# Reading a minibinder's interface with an archaeal ACT domain protein

The site on this archaeal ACT domain-containing protein poses a mixed chemical problem. A strand offers backbone hydrogen bonds, nearby isoleucines and prolines present nonpolar surface, and lysines set positive charges among them. A binder has to accommodate all of these within a small area.

Target sequence: MSKMIKNIVQEKFRNSPSQMRVIKKMLFYGLSVKNGRIFCNDVEIPNKSLARASNVDQRVVKSVIREISSNEDLSKIFEKIEASISLKEVANTIGFGAMEITAHDPKEPGIIAAVSTIIAQYGINIRQAIVEDPEFIEEPRLYIITEEPLPGEIIPKIKAIKNVKSIKIL

Starting minibinder: DDSPDYTLTFSSAGGKPYFPVRLRRDGKSYRADDPAYANATFSFSPDGKDVIIAFDDGTIFTVPASRAKLTRR

The predicted pose of the binder on its target:
Amino acid sequence: MSKMIKNIVQEKFRNSPSQMRVIKKMLFYGLSVKNGRIFCNDVEIPNKSLARASNVDQRVVKSVIREISSNEDLSKIFEKIEASISLKEVANTIGFGAMEITAHDPKEPGIIAAVSTIIAQYGINIRQAIVEDPEFIEEPRLYIITEEPLPGEIIPKIKAIKNVKSIKIL
Amino acid sequence: DDSPDYTLTFSSAGGKPYFPVRLRRDGKSYRADDPAYANATFSFSPDGKDVIIAFDDGTIFTVPASRAKLTRR
């Protein structure tokens, strides 16, 4: 998430932990706001359902939607948010490979490019790359999902990448 | 050599095995003959759920133990 979005969210919601829980859930789930209503793509999400998931009263959800709708920058952003499938939890069930990577310095670029280059040497397609947002997560994770399991010989090659702290084969 | 040799293989959810790694036991852990793992210690996590490959420089790889098979040669 961009630095502008984090600043706006903190300006509007930092003094209300319950509102912050709601808007964080909306961002992590990819929920949009249109005409005062919550959507997962084209499926309307009841306020009560989001309130339950966020451990808050439904009135808190309504207040967050009002704040989003009344702020031009937030309204434009939340109007366009989309959700997509995450393959990280299902990968093994469907015969895909998956790995989780952490970095010594999450702000330093290059891990995705280096890992992708190594994977390509084995002729394996990457199906998904998921990067947790370092602005909201202290130790963000990179998930790489591949269309087939990774060979064990990849481990020493990934180990040679600078800035890689830990690798968990899923 | 009197030290037991082991082969550690990993399997995917699709059943396709990884290349095996030849291990020798070193106390409660294992060392590999493969030069790519010369600075690595193989072990199981305390709860038994993971195989841990810990390199001397602090880098750690973790693989689920359910996807590992340790076979004595």

All structures and outcomes here are computed, with each design judged at its predicted interface, and none is measured.

The binder has 73 residues, so every higher residue number below belongs to the target. At the start, binder Ile60 and Thr62 pair through their backbones with the target strand carrying Ile167 and Ile169. Binder Phe61 lies among target isoleucines, while Phe55, Asp57 and Thr59 surround target Lys159.

## Design 1: S12E, K16R, T59S, I60V

Binder Ser12 touches target Pro149, Thr59 rests against Lys159, and Ile60 pairs with Ile167; Lys16 has no steady partner. According to the prediction, this variant binds worse than the running best, the starting design.

It cannot be placed confidently on the target. Trimming neighboring strand side chains may weaken packing, but the other substitutions could also be responsible.

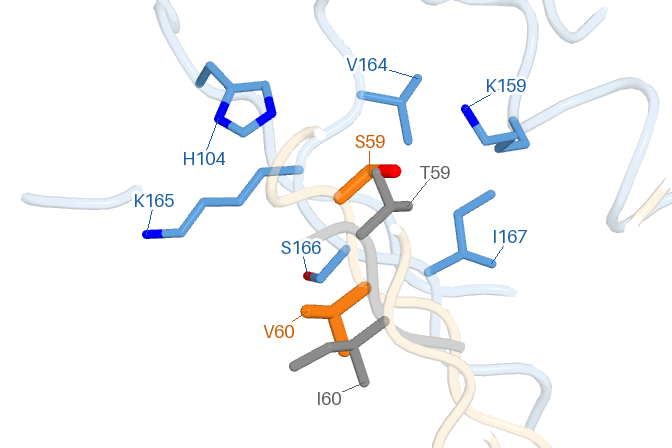
T59S and I60V near target Lys159 and Ile167, with old side chains in gray, new ones in orange and target residues in blue. These views use one predicted model apiece and draw its polar contacts as dashes; a bond that most other predictions lack is treated as absent in the text.

## Design 2: G14S, D57W, T59D

Binder Asp57 forms a salt bridge with target Lys159, which Thr59 also touches, while Gly14 makes no lasting contact. Following these substitutions, the binder is expected to bind less tightly.

No reliable pose emerges. Tryptophan cannot keep the salt bridge, and aspartate, a poor strand former, may be unable to replace it from position 59.

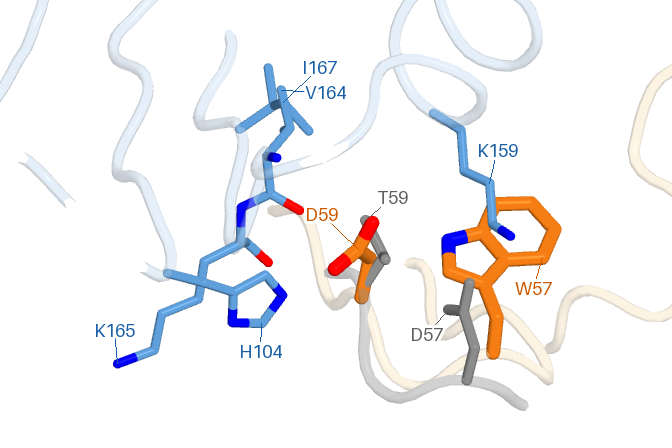
T59D and D57W, laid onto the earlier design's pose, near target Lys159, Val164 and Lys165.

## Design 3: A13T, F55R, I60Q

Binder Ala13 meets target Asn92, Phe55 lies against Lys159, and Ile60 pairs with Ile167. When these substitutions enter the running best, predicted binding declines.

The new contacts are uncertain. Arginine at 55 would exchange an aromatic surface for a positive charge beside a lysine, a plausible source of repulsion.

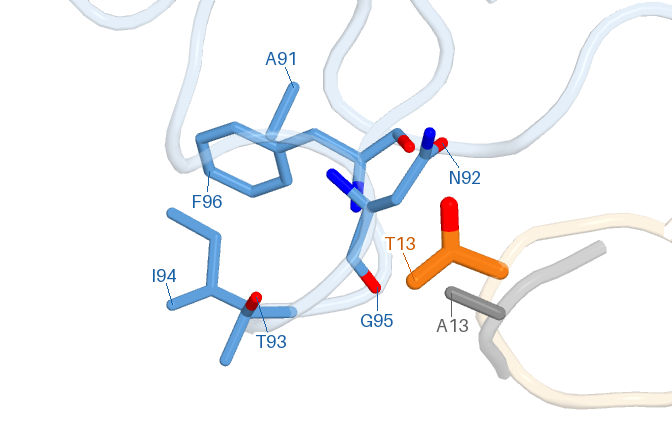
A13T, laid onto the earlier design's pose, near target Asn92 and Thr93.

## Design 4: A13L, T59I, R67V

Binder Ala13 and Thr59 touch target Asn92 and Lys159, respectively, and Arg67 hydrogen-bonds to Asn92 and the Leu170 backbone. Introduce these substitutions and the result is a decline in computed binding.

The binder's placement is unresolved. Valine cannot supply arginine's side-chain hydrogen bonds, though crowding by Leu13 is another possible cause.

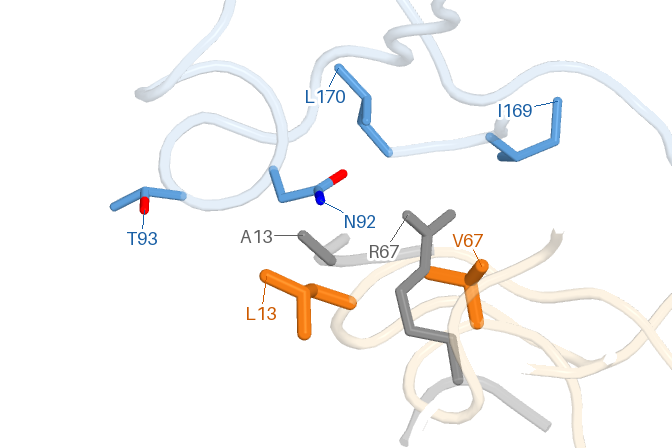
A13L and R67V with target Asn92, Ile169 and Leu170.

## Design 5: F55W, T59V, I60T

Binder Phe55 and Thr59 flank target Lys159, and the Ile60 backbone bonds to Ile167. The modelled complex bearing these substitutions is likely tighter than with the running best, and all three are carried forward.

Trp55 and Val59 still touch Lys159, and a broader ring and a nonpolar neighbor may suit its hydrocarbon stem. Thr60 extends the backbone pairing to target Lys165. Elsewhere, binder Ile53 reaches Ile155, and Phe61 and Pro64 reach Ile169, while some contacts lapse, including Ala13 with Asn92. No single substitution can be credited.

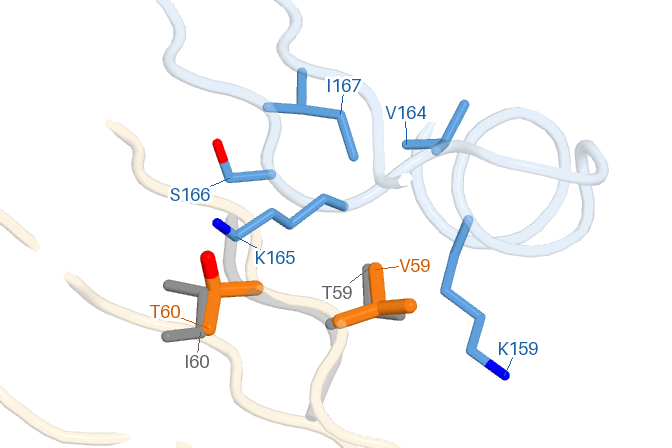
T59V and I60T beside target Lys159, Lys165 and Ile167.

## Design 6: Y18M, I53Y, W55D, T62M

Binder Tyr18 covers target Pro151 and Gly152, Ile53 touches Ile155, and Trp55 meets Lys159. Thr62 pairs with the target strand and touches Lys168. The substitutions leave the binder's predicted hold far looser.

There is no dependable pose. Aspartate could complement Lys159 in charge, but it lacks tryptophan's broad surface, which may be one of several packing losses.

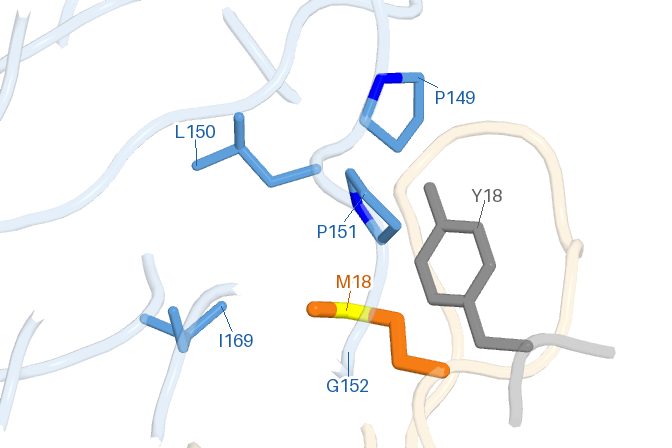
Y18M near target Pro149, Pro151 and Gly152.

## Design 7: F19D, A36G, F61Q, P64R

Binder Phe61 nestles among target Ile155, Ile158, Ile167 and Ile169. Phe19 touches Gly152 and Glu153, Ala36 meets Pro156, and Pro64 meets Ile169. The prediction has this variant binding far worse than the running best.

Its position on the target is uncertain. Glutamine probably fits poorly among isoleucines, and Asp19 may repel target Glu153.

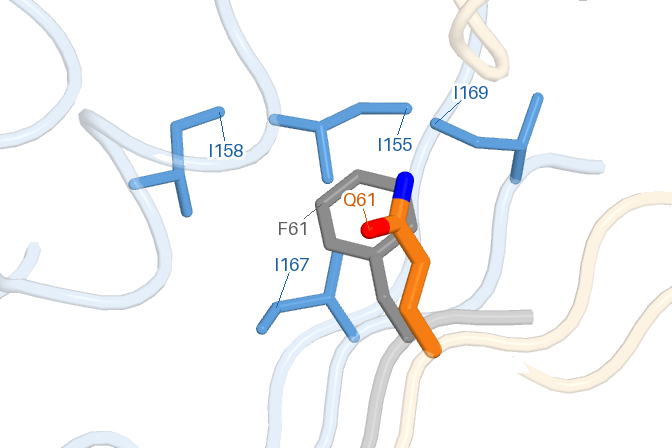
F61Q, laid onto the earlier design's pose, among target Ile155, Ile158, Ile167 and Ile169.

## Design 8: S12R, Y18W, Y37H, T62N

Binder Ser12, Tyr18 and Tyr37 touch target Pro149, Pro151 and Pro156, respectively, while Thr62 pairs with Ile167 and Ile169. After these substitutions, the binder is expected to bind far less tightly.

No trustworthy arrangement is found. Larger residues at 12 and 18 may crowd the target loop, and asparagine favors a strand less than threonine does.

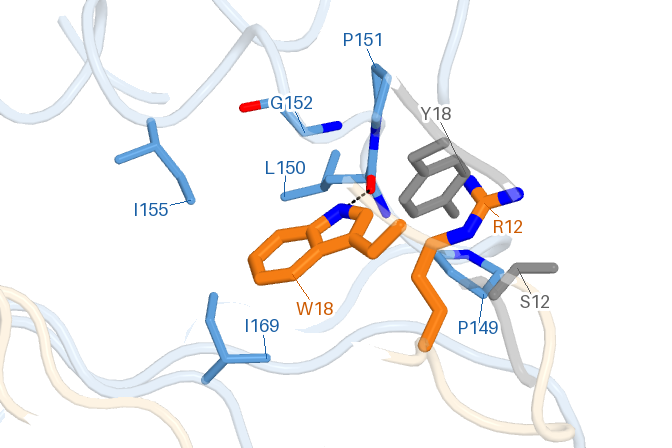
Y18W and S12R near target Pro149, Leu150 and Pro151.

## Design 9: S12G, F19Y, T60A

Binder Ser12 touches target Pro149, Phe19 lies over Gly152 and Glu153, and Thr60 pairs with Lys165 and Ile167. When the running best takes these substitutions, modelled binding declines.

Gly12 loses Pro149, Tyr19 adds Pro156, and Ala60 keeps the backbone bonds. Binder Phe61 gives up Ile169 and gains Lys159. Altered packing or alanine's weaker strand preference could explain the decline; preserving hydrogen bonds is evidently not enough.

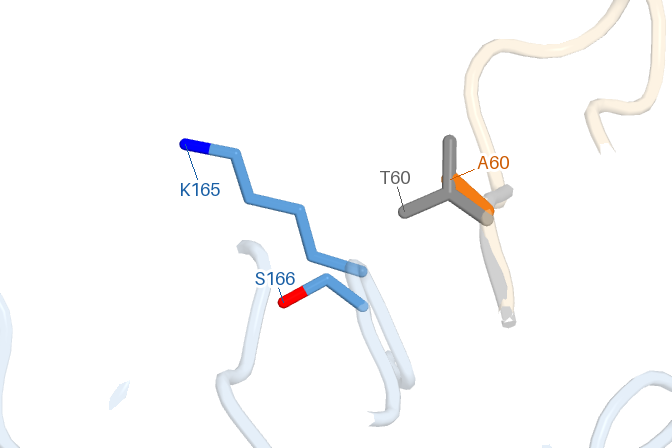
T60A beside target Lys165 and Ser166.

## Design 10: G14Q, Y18I, S29G, I53F

Binder Tyr18 rests on target Pro151 and Gly152, and Ile53 on Ile155; Gly14 and Ser29 lack steady contacts. Make these substitutions and the result is an improvement in predicted binding, so all four join the running best.

Gln14 hydrogen-bonds to the backbone of target Asn92, and Ala13 touches that residue again, although Arg67 loses its bond there. Ile18 retains Pro151, while Gly29 and Phe53 have no steady target partner. Better anchoring of the binder loop is a plausible explanation, though it is not isolated.

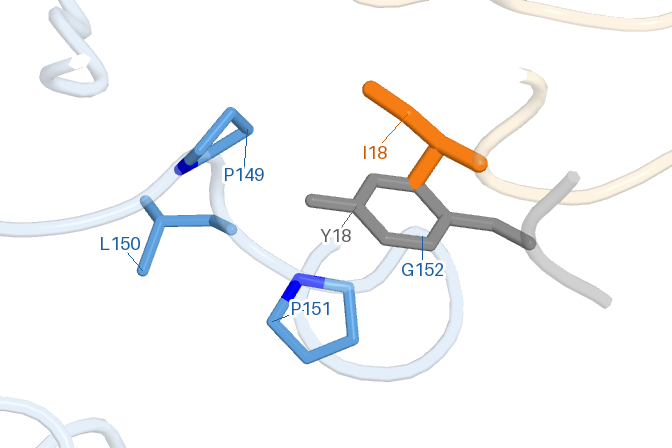
Y18I beside target Pro149, Leu150, Pro151 and Gly152.

## Design 11: F19L, F53I, V63M

Binder Phe19 touches target Gly152 and Val63 touches Ile169, while Phe53 has no regular contact. The modelled complex with these substitutions is likely about as tight as before, and the running best stays.

Leu19 reaches Gly152 and Ile155, but Ile53 only grazes Ile155, as Met63 does Ile169. Binder Ile18 trades Pro151 for a backbone bond to Gly152. Gains and losses may cancel.

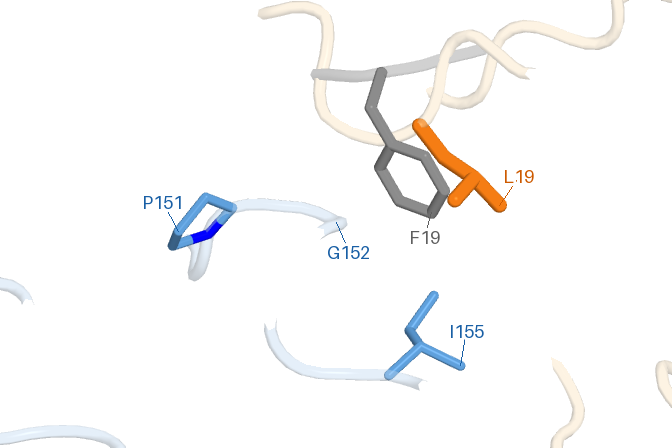
F19L near target Pro151, Gly152 and Ile155.

## Design 12: F19N, A36I, D57Y, T60V

Binder Phe19 and Ala36 touch target Gly152 and Pro156, respectively. Asp57 bridges to Lys159, and Thr60 pairs with Lys165 and Ile167. These substitutions leave the computed hold much looser than that of the running best.

The pose is too uncertain to read. As in design 2, an aromatic residue replaces the salt-bridging aspartate, which suggests that the charge matters, although both designs carry other changes.

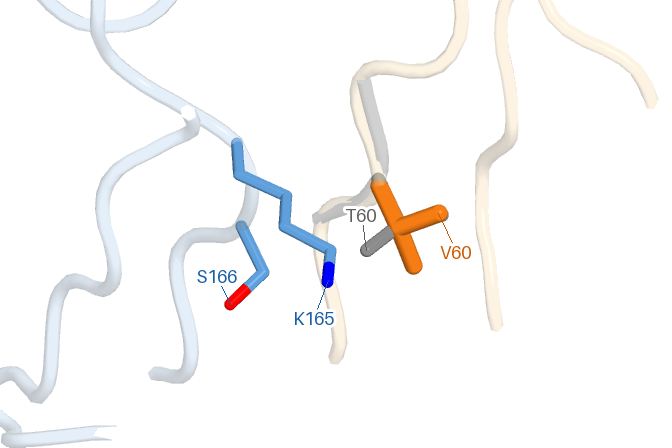
T60V beside target Lys165 and Ser166.

## Design 13: D5P, S12A, D50E

Of these binder positions, only Ser12 has a steady target contact, with Pro149. According to the prediction, the variant binds worse than the running best.

Ala12 keeps Pro149, Glu50 gains a salt bridge with target Lys168, and Pro5 remains unengaged. These contacts do not explain the decline.

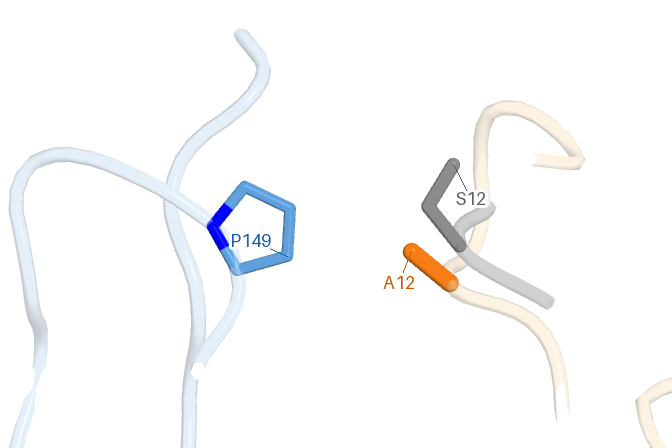
S12A beside target Pro149.

## Design 14: P20R, V51A, R73N

Binder Pro20, Val51 and Arg73 make no sustained contact with the target. Following these substitutions, the binder is predicted to bind more tightly, and it becomes the running best.

The new residues do not engage the target either. However, binder Phe10 now meets Ile169, and Ile18 takes over Pro149 from Ser12. The effect may be indirect, through adjustment of the binder's strands.

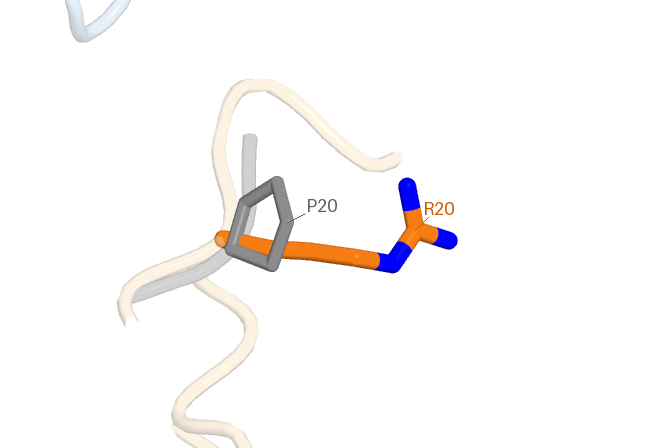
P20R, with no target residue close enough to be drawn.

## Design 15: Q14G, I18Y, F19Y, T62I

Binder Gln14 bonds to the backbone of target Asn92, Ile18 touches Pro149, and Phe19 touches Gly152. Thr62 pairs with the target strand beside Lys168. When these substitutions are introduced, predicted binding falls sharply.

Gly14 loses the hydrogen bond, and binder Phe10 leaves Ile169. Tyr18 meets Leu150 and Pro151, Tyr19 adds Glu153, and Ile62 preserves threonine's contacts. The result fits a useful role for Gln14, though Tyr19 also appears in the decline of design 9.

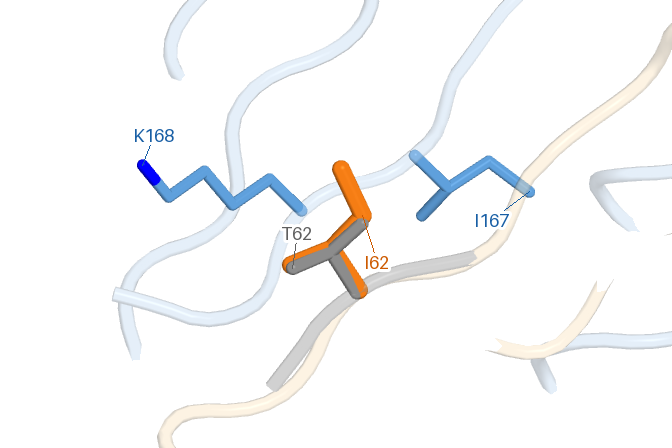
T62I beside target Ile167 and Lys168.

## Design 16: D2P, V21I, D50E

Binder Asp50 just brushes target Lys168, while Asp2 and Val21 have no steady partners. Introduce these substitutions and there is little shift in computed binding, so the running best is retained.

Glu50 again forms a salt bridge with Lys168. Its longer reach may bring little because water competes for the charges and pairing restricts two flexible side chains.

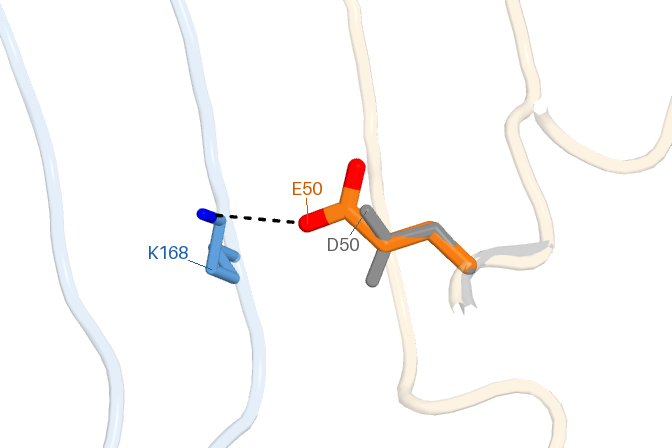
D50E beside target Lys168.

## Design 17: R67A, K69F, T71S

Binder Arg67 hydrogen-bonds to the backbone of target Leu170; Lys69 and Thr71 make no lasting contact. The predicted complex bearing these substitutions is likely looser than with the running best.

None of the new residues engages the target. Losing arginine's bond is the simplest inference and agrees with design 4, although neither design changes Arg67 alone.

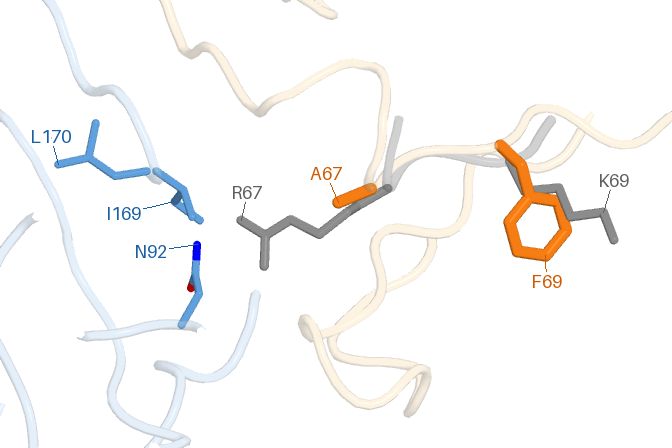
R67A and K69F with target Asn92, Ile169 and Leu170.

## The resulting binder and what the target favors

Design 14 is the best overall and is predicted to bind far better than the start, with a confidently modelled interface. It combines F55W, T59V and I60T with G14Q, Y18I, S29G and I53F, followed by P20R, V51A and R73N.

Final sequence: DDSPDYTLTFSSAQGKPIFRVRLRRDGKGYRADDPAYANATFSFSPDGKDAIFAWDDGVTFTVPASRAKLTRN

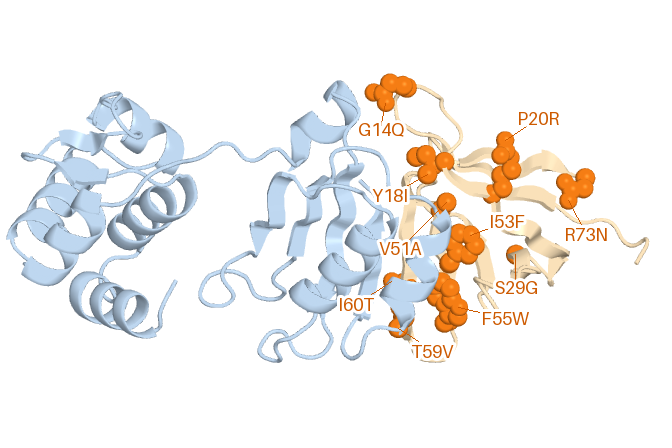
The whole final complex, with the target in pale blue, the binder in pale orange and side chains that differ from the start as orange spheres.

Because substitutions come in groups, the preferences at each position are inferences. The predictions favor a binder strand paired with target Lys165, Ile167 and Ile169, with strand-friendly threonines at 60 and 62. Nonpolar Phe61, Val63, Phe10 and the ring of Tyr37 cover the target's isoleucines. Around target Lys159, they favor an aromatic residue at 55, an acid at 57 and a small nonpolar residue at 59.

Toward the edges, the predictions favor hydrophobic side chains at binder positions 18 and 19, against target Pro149 and Gly152. Long hydrogen-bond donors, Gln14 and Arg67, reach the target backbone at Asn92 and Leu170.

Designs bridging to target Lys168 from position 50 show no predicted gain. The changes to avoid, on this computed evidence, are charged residues at 55, strongly polar replacements for Phe19 or Phe61, aromatic replacements for Asp57, and short side chains in place of Gln14 or Arg67.